# Side-chain substitutions in a minibinder against an AbiV family protein

A surface that mixes nonpolar and charged side chains poses a double problem: a binder must shield the greasy parts from water without burying any charge unpaired. The site on this target, an AbiV family abortive infection protein from Gammaproteobacteria, was such a surface.

Target sequence: MKHFPGWMLESAHSYLKAAELLDAQNLPHVSMVNAAIGMEIVLKSFISVPDQHQDTSGETYTIDVDALKAAHKHLQSTGKTPADQRRDGHDLLTLFHAVPADIRKALALDSQEDSFDRYRDVFTNSRYQYESSSWKFSDPVLMRLLRWTLANVVGYHKERGSQDAFIVSYIAKQQAGPGDA

Starting 65-residue minibinder: MKKKMTAEEFAEEFAEIFENFALETAGDPDFLYDEDGHYSRKFAQKLRAKGLDLVRKFLDEQENS

This is the structural model for those sequences.
């Protein structure tokens, strides 16, 4: 909003890179969980303010509670979230709707709502990893969506004049292309 | 003696972080956030710090291979 904290996108990019390596090593479930964490960070970057710090990294944030409450209520009213379920800040569909509508449009995310719904509980469901049936739905789709979304978010900030070191570095690497001399 | 973390070792260590998460939150979904919609800041900060540190260690070791 006012000061863009590039460290959030850098963190999300780290999770994307891990997801890509894990997928390449034939560990698609762990890959998908890493992608879910990265996506959560990307979406939260539009509804968060940085904290003063309070962990070893010194990088923490506070969620815009009103945005999260409104998204949660909306999903309950449409039956996408049970009426008796508490808000879940890891729920990708809730976070998708918590991002302001004009920003979702600028990021071209509206066409992907079904994907955010399909993968909404990947992080939360990691708590049930001993149940193999919950792991049967592992594929690279969320990882690919994260890669695409992160690129769009970088472009969004570049178009608005960002000089953040991560944004500049990401664009420079993207223009050089993988495998380019 | 230095030994690089394999993808399988990363997956195992990462799962342990999330197993501890599940044990701490089993049967209590409210532990993930308080009544005002804030995350449990202590737990969320702990998970982020451990997870991100492990990811960055893994990526660094892959780049140095």
């Amino acid at each position: 909003m006012k000061h863009f904290p590039g460290w959030m996108l850098e963190s999300a990019h780290s999770y994307l890179k891990a997801a890509e390596l894990l997928d390449a090593q034939n560990l698609p479930h762990v890959s998908m969980v890493n992608a879910a964490i990265g996506m959560e960070i990307v979406l939260k970057s539009f509804i968060s303010v940085p904290d003063q710090h309070q962990d070893t990294s010194g990088e923490t944030y506070t969620i815009d509670v009103d945005a999260l409450k409104a998204a949660h209520k909306h999903l309950q009213s449409t039956g996408k979230t049970p009426a008796d379920q508490r808000r879940d800040g890891h729920d990708l569909l809730t976070l998708f709707h918590a991002v302001p509508a004009d920003i979702r449009k600028a990021l071209a995310l509206d066409s992907q709502e079904d994907s955010f719904d399909r993968y909404r509980d990947v992080f939360t469901n990691s708590r049930y990893q001993y149940e193999s049936s919950s792991w049967k739905f592992s594929d690279p789709v969320l990882m690919r969506l994260l890669r695409w979304t992160l690129a769009n978010v970088v472009g969004y900030h570049k178009e608005r004049g960002s000089q953040d070191a991560f944004i500049v570095s990401y664009i420079a690497k993207q223009q050089a292309g993988p495998g380019d001399a | 003696m230095k030994k690089k973390m394999t993808a399988e070792e990363f997956a195992e260590e990462f799962a342990e972080i999330f197993e501890n998460f599940a044990l701490e939150t089993a049967g209590d979904p409210d532990f993930l956030y308080d009544e005002d919609g804030h995350y449990s800041r202590k737990f969320a900060q702990k998970l982020r710090a451990k997870g991100l540190d492990l990811v960055r260690k893994f990526l660094d070791e892959q780049e140095n291979s």

All structures and outcomes here reflect a prediction model's view of the interface, not laboratory measurement. Each mutant was made from the incumbent, the best design so far, and compared with it. Substituted residues belong to the binder, and the residues they touched belong to the target.

Mutant 1 changed tyrosine 39 to phenylalanine and valine 55 to alanine. Tyr39, in the loop, had grazed Glu40, Lys44 and His90, while Val55, in helix 2, had rested against Ser14, Tyr15 and Ala18. Carrying both, the binder was greatly impaired in predicted binding. No reliable pose emerged. Trimming Val55 may have left a cavity, though the lost tyrosine hydroxyl could also have mattered.

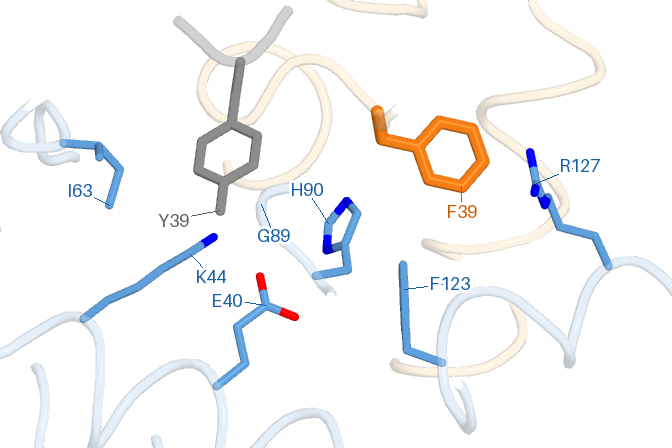
Tyrosine 39 to phenylalanine, overlaid on the earlier pose, with the old side chain gray, the new one orange and target residues, including Glu40, Lys44 and His90, blue. In every panel, a dashed line is a polar contact in that particular model; the text follows the consensus of the predictions, so the two can differ.

Mutant 2 changed alanine 7 to leucine in helix 1 and leucine 47 to valine in helix 2. The old residues had contacted Gln25 and Phe123, respectively. Per the model, the pair probably impaired recognition of the target. The binder could not be placed with confidence, so crowding near Gln25 and reduced reach toward Phe123 remained conjectures.

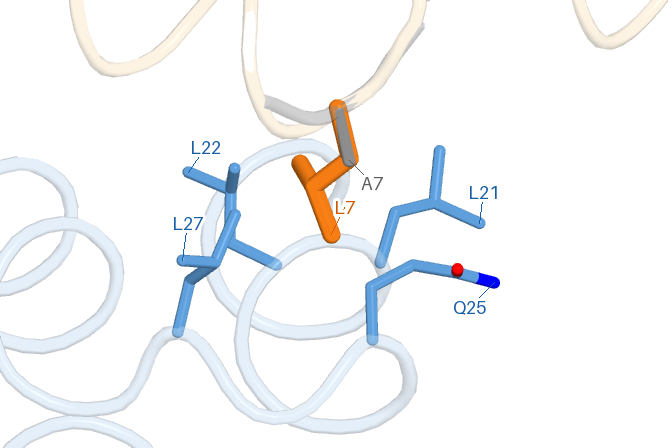
Alanine 7 to leucine, overlaid on the earlier pose, near target Leu22, Gln25 and Leu27.

Mutant 3 changed phenylalanine 18 to isoleucine in helix 1, where the ring had lain against Val33 and Phe123. The predicted binding outlook was negative. No convincing complex formed in the model. Isoleucine is also hydrophobic, so the ring's length and flat face probably mattered.

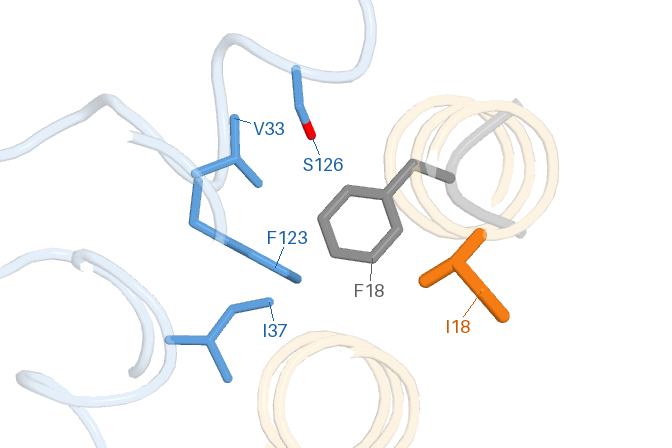
Phenylalanine 18 to isoleucine, overlaid on the earlier pose, near target Val33, Ile37 and Phe123.

Mutant 4 changed glutamate 19 to serine, at a helix 1 position without a steady target partner. As a result, computed affinity was lost. The pose became uncertain, which the contacts did not explain, although serine does support helices less well than glutamate.

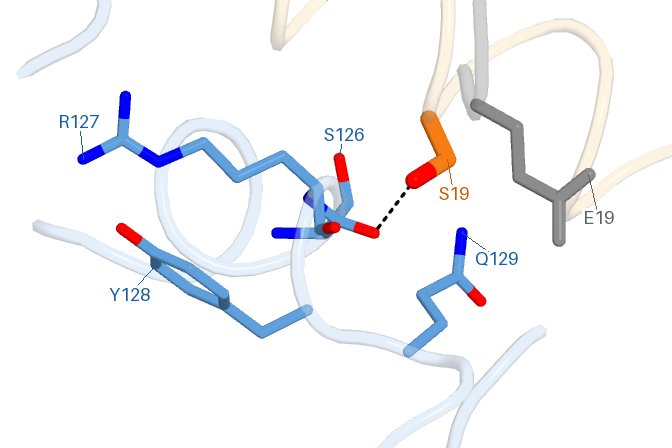
Glutamate 19 to serine, with target Ser126, Arg127 and Gln129.

Mutant 5 changed leucine 59 to valine in helix 2, where leucine had covered Ser14, Lys17 and Ala18. This variant was predicted to bind more strongly and became the incumbent. Val59 met Lys17, Ala18 and Leu21 in a shifted pose, in which binder Phe14 reached target Val33 and binder Glu63 formed a salt bridge with target Lys17. A shorter but still nonpolar side chain may have let the helices settle together more comfortably.

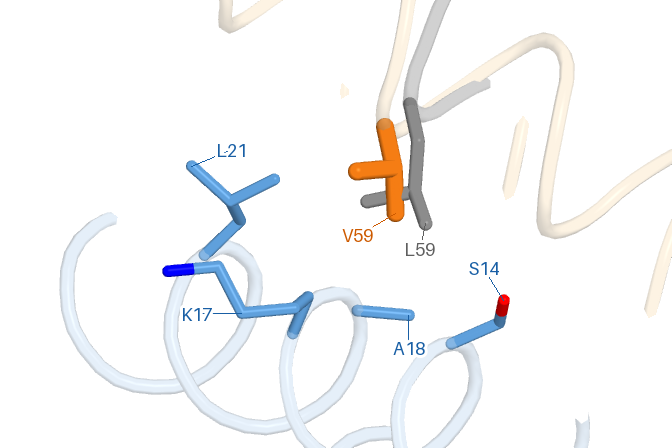
Leucine 59 to valine, with target Ser14, Lys17, Ala18 and Leu21.

Mutant 6 changed alanine 26 to aspartate and valine 59 to alanine. Ala26, in helix 1, had made no lasting target contact, whereas Val59 had touched Lys17, Ala18 and Leu21. Predicted binding moved sharply downward, and Val59 was retained. The model found no dependable arrangement. Alanine may have been too small at position 59, or aspartate may have destabilized helix 1.

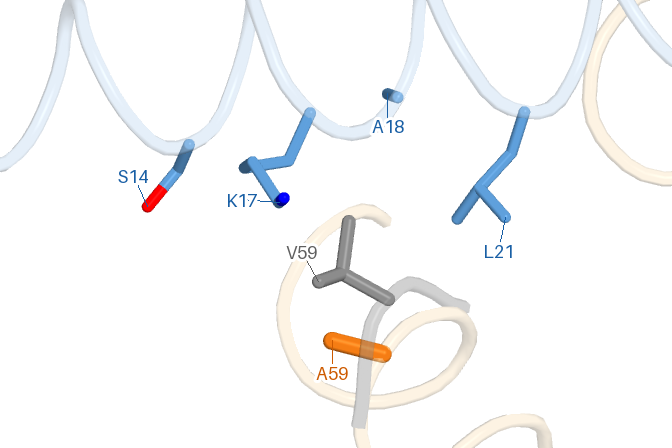
Valine 59 to alanine, overlaid on the earlier pose, near target Lys17, Ala18 and Leu21.

Mutant 7 changed phenylalanine 18 to tyrosine and valine 55 to isoleucine. In the incumbent, Phe18 leaned on Ile37 and Phe123, and Val55 on Ser14 and Tyr15. With these substitutions, the binder was severely impaired in modelled binding. Its placement was unresolved. Either the added hydroxyl or the extra carbon could have overfilled a snug contact.

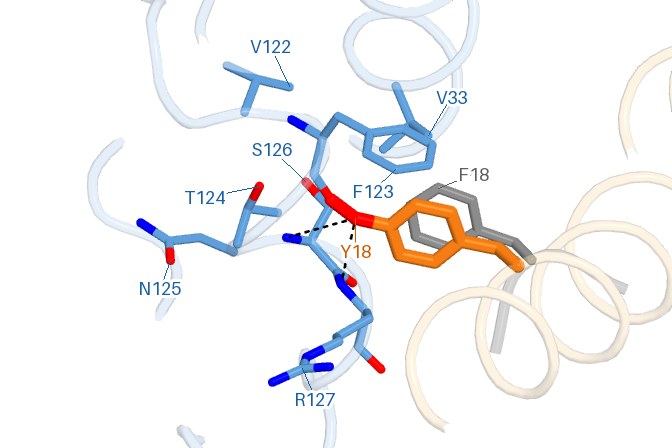
Phenylalanine 18 to tyrosine, with target Val33, Phe123 and Arg127.

Mutant 8 changed phenylalanine 21 to threonine and glutamate 63 to phenylalanine. Phe21, in helix 1, had brushed Phe123, and Glu63, late in helix 2, had paired with Lys17. According to the model, recognition probably suffered greatly. No trustworthy pose remained. Phenylalanine could not preserve the salt bridge, but losing the ring at position 21 might also have loosened the binder's fold.

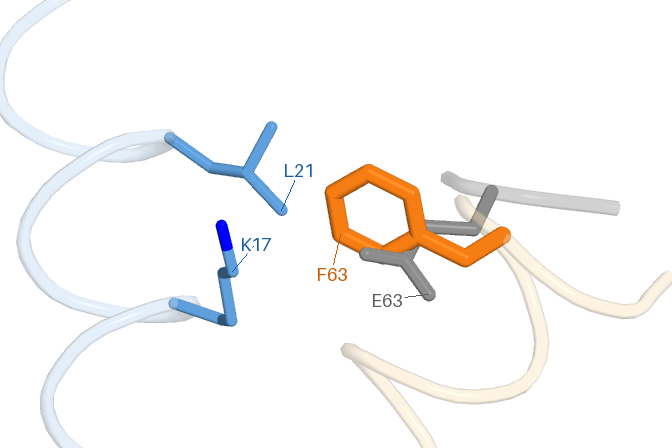
Glutamate 63 to phenylalanine, with target Lys17 and Leu21.

Mutant 9 changed phenylalanine 10 to isoleucine in helix 1 and arginine 56 to phenylalanine in helix 2. Phe10 had pressed against Leu22, while Arg56 had skimmed Glu10, Ser11 and Ser14. The computed outlook for binding was strongly negative. The complex was poorly defined, perhaps because a ring left a nonpolar patch, or because another arrived beside a polar one.

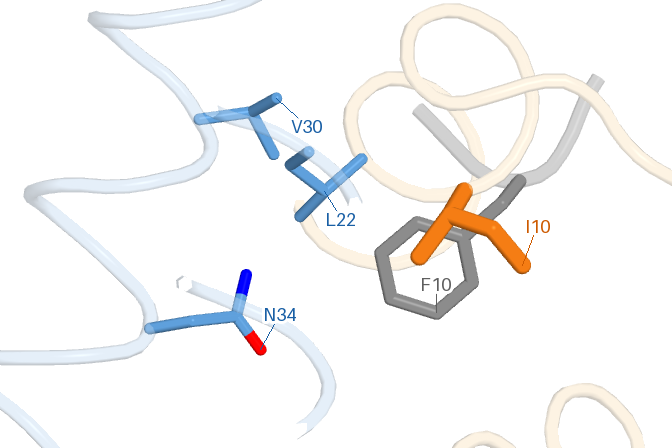
Phenylalanine 10 to isoleucine, overlaid on the earlier pose, near target Leu22, Val30 and Asn34.

Mutant 10 changed valine 55 to serine, opposite Ser14 and Tyr15. Much predicted affinity was lost as a result. The model gave no firm pose, but this substitution isolated the position. Together with the less conclusive alanine and isoleucine mutants, it suggested a preference for a nonpolar group of valine's size.

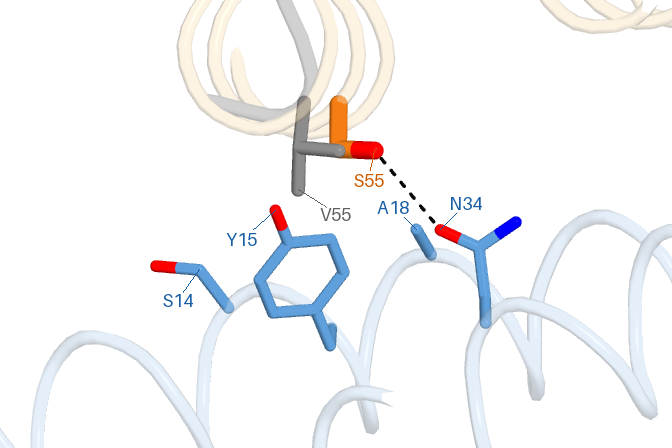
Valine 55 to serine, with target Ser14, Tyr15 and Ala18.

Mutant 11 changed alanine 22 to glutamate in helix 1, where the methyl group had touched Arg127. The variant was expected to bind more strongly, and Glu22 joined Val59 in the incumbent. Glutamate kept the contact with Arg127 and added a salt bridge to it, the likely source of the gain.

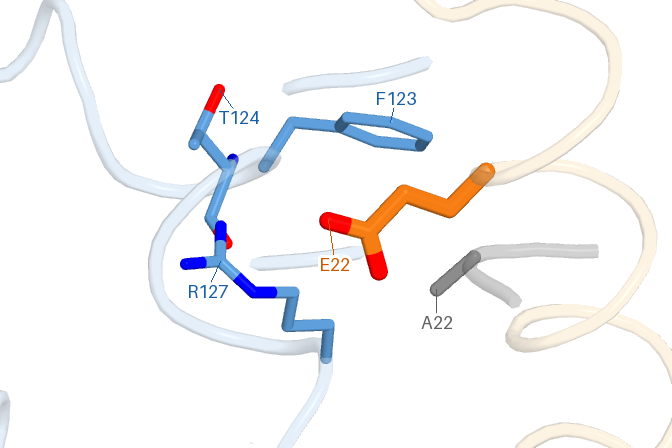
Alanine 22 to glutamate, with target Phe123, Thr124 and Arg127.

Mutant 12 changed arginine 56 to serine, replacing a residue in light contact with Glu10, Ser11 and Ser14. The direction of modelled binding was steeply downward. Ser56 only grazed Ser14, and the pose shifted: binder Ala11, Gln45 and Gln62 lost their respective interactions with target Val30, Thr60 and Gln25. As the earlier phenylalanine mutant also suggested, arginine may have contributed attraction toward target Glu10 or helix stability despite its faint contacts.

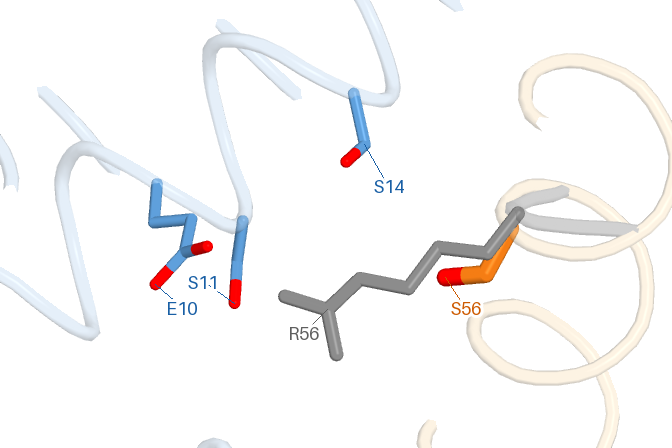
Arginine 56 to serine, with target Glu10, Ser11 and Ser14.

Mutant 13 changed glutamate 63 to lysine, reversing the charge that had paired with Lys17. Carrying it, the binder was impaired in predicted binding. The salt bridge vanished, Lys63 lay near the similarly charged Lys173, and binder Phe14 lost contact with target Tyr15. Repulsion had probably replaced attraction.

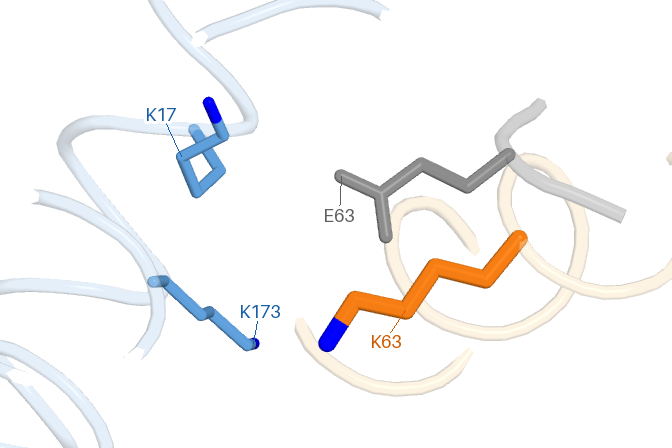
Glutamate 63 to lysine, with target Lys17 and Lys173.

Mutant 14 changed threonine 25 to asparagine, at a helix 1 position with no consistent target contact. In the model's view, this probably impaired recognition. Asn25 found no steady partner either, yet the pose moved. Binder Arg48 gained a hydrogen bond to target Tyr61, while binder Phe14 parted from target Tyr15, Asn34 and Ile37. That lost packing may account for the decline, but its link to position 25 was unclear.

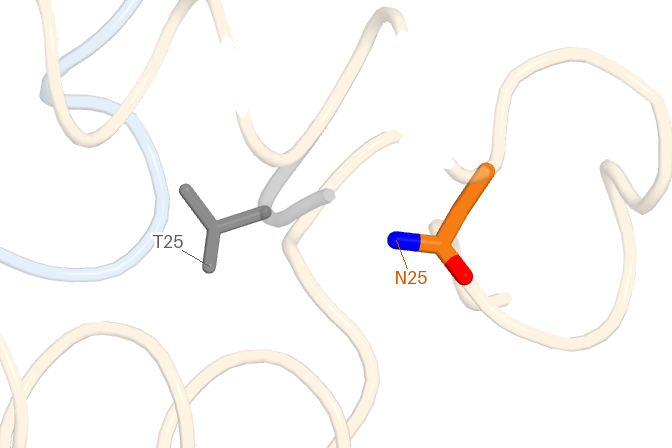
Threonine 25 to asparagine, with the old binder overlaid on the new pose and no target residue near enough to draw.

Mutant 15 changed arginine 41 to glutamate and aspartate 53 to valine, both in helix 2. Arg41 had formed a salt bridge with Asp51, and Asp53 had scarcely reached Ser57. The variant was predicted to bind far more strongly and became the incumbent. In a shifted pose, Glu41 lay against Lys44 and Ile63 and formed a salt bridge with Lys44, despite the nearby negative charge of Glu40. Binder Asp36 settled against target Arg86 and Arg87, pairing with the latter, while Val53 had no stable target contact. The new charge pairs plausibly helped, but neither substitution was tested alone.

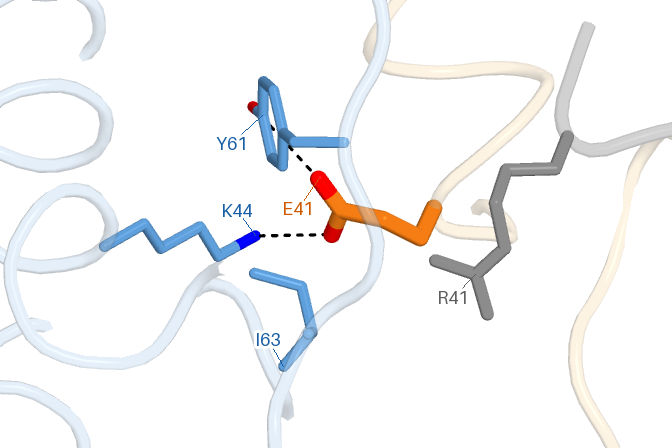
Arginine 41 to glutamate, with the old binder overlaid on the new pose, near target Lys44, Tyr61 and Ile63.

Mutant 15 was the best design overall. It carried Glu22, Glu41, Val53 and Val59, ranked far above the start in predicted binding, and had a confidently modelled interface.

Final sequence: MKKKMTAEEFAEEFAEIFENFELETAGDPDFLYDEDGHYSEKFAQKLRAKGLVLVRKFVDEQENS

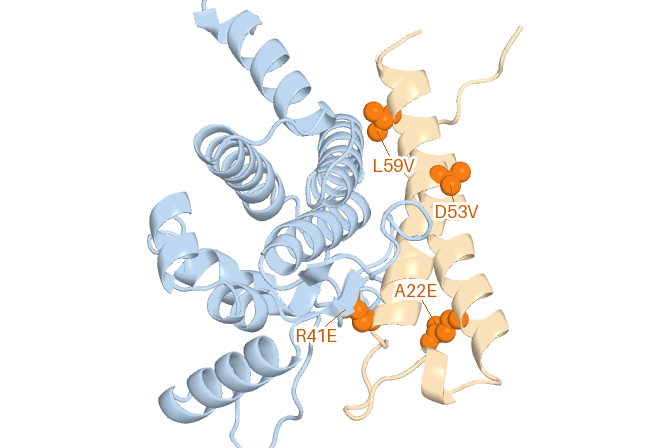
The final complex, with the target pale blue, the binder pale orange and side chains that differ from the start as orange spheres.

The predictions favored a closely fitted nonpolar center. On helix 1, binder Phe10, Phe14 and Phe18 covered target Tyr15, Leu22, Asn34, Ile37 and Phe123, with the clearest case for an aromatic ring at position 18. On helix 2, binder Leu52, Val55, Phe58 and Val59 followed the target helix from Ser11 to Leu22, and valine was the best residue tried at both 55 and 59.

Around that center, they favored complementary charges: binder Glu22 with target Arg127, Glu63 with Lys17, Glu41 with Lys44, Glu35 and Asp36 with Arg87, and Arg48 with Glu40. Only the first two pairs were probed by single substitutions. The predictions argued against a small polar residue at binder position 55, a positive charge at 63 and removal of Arg56, and against assuming that positions without steady contacts, such as 19 and 25, were free to change.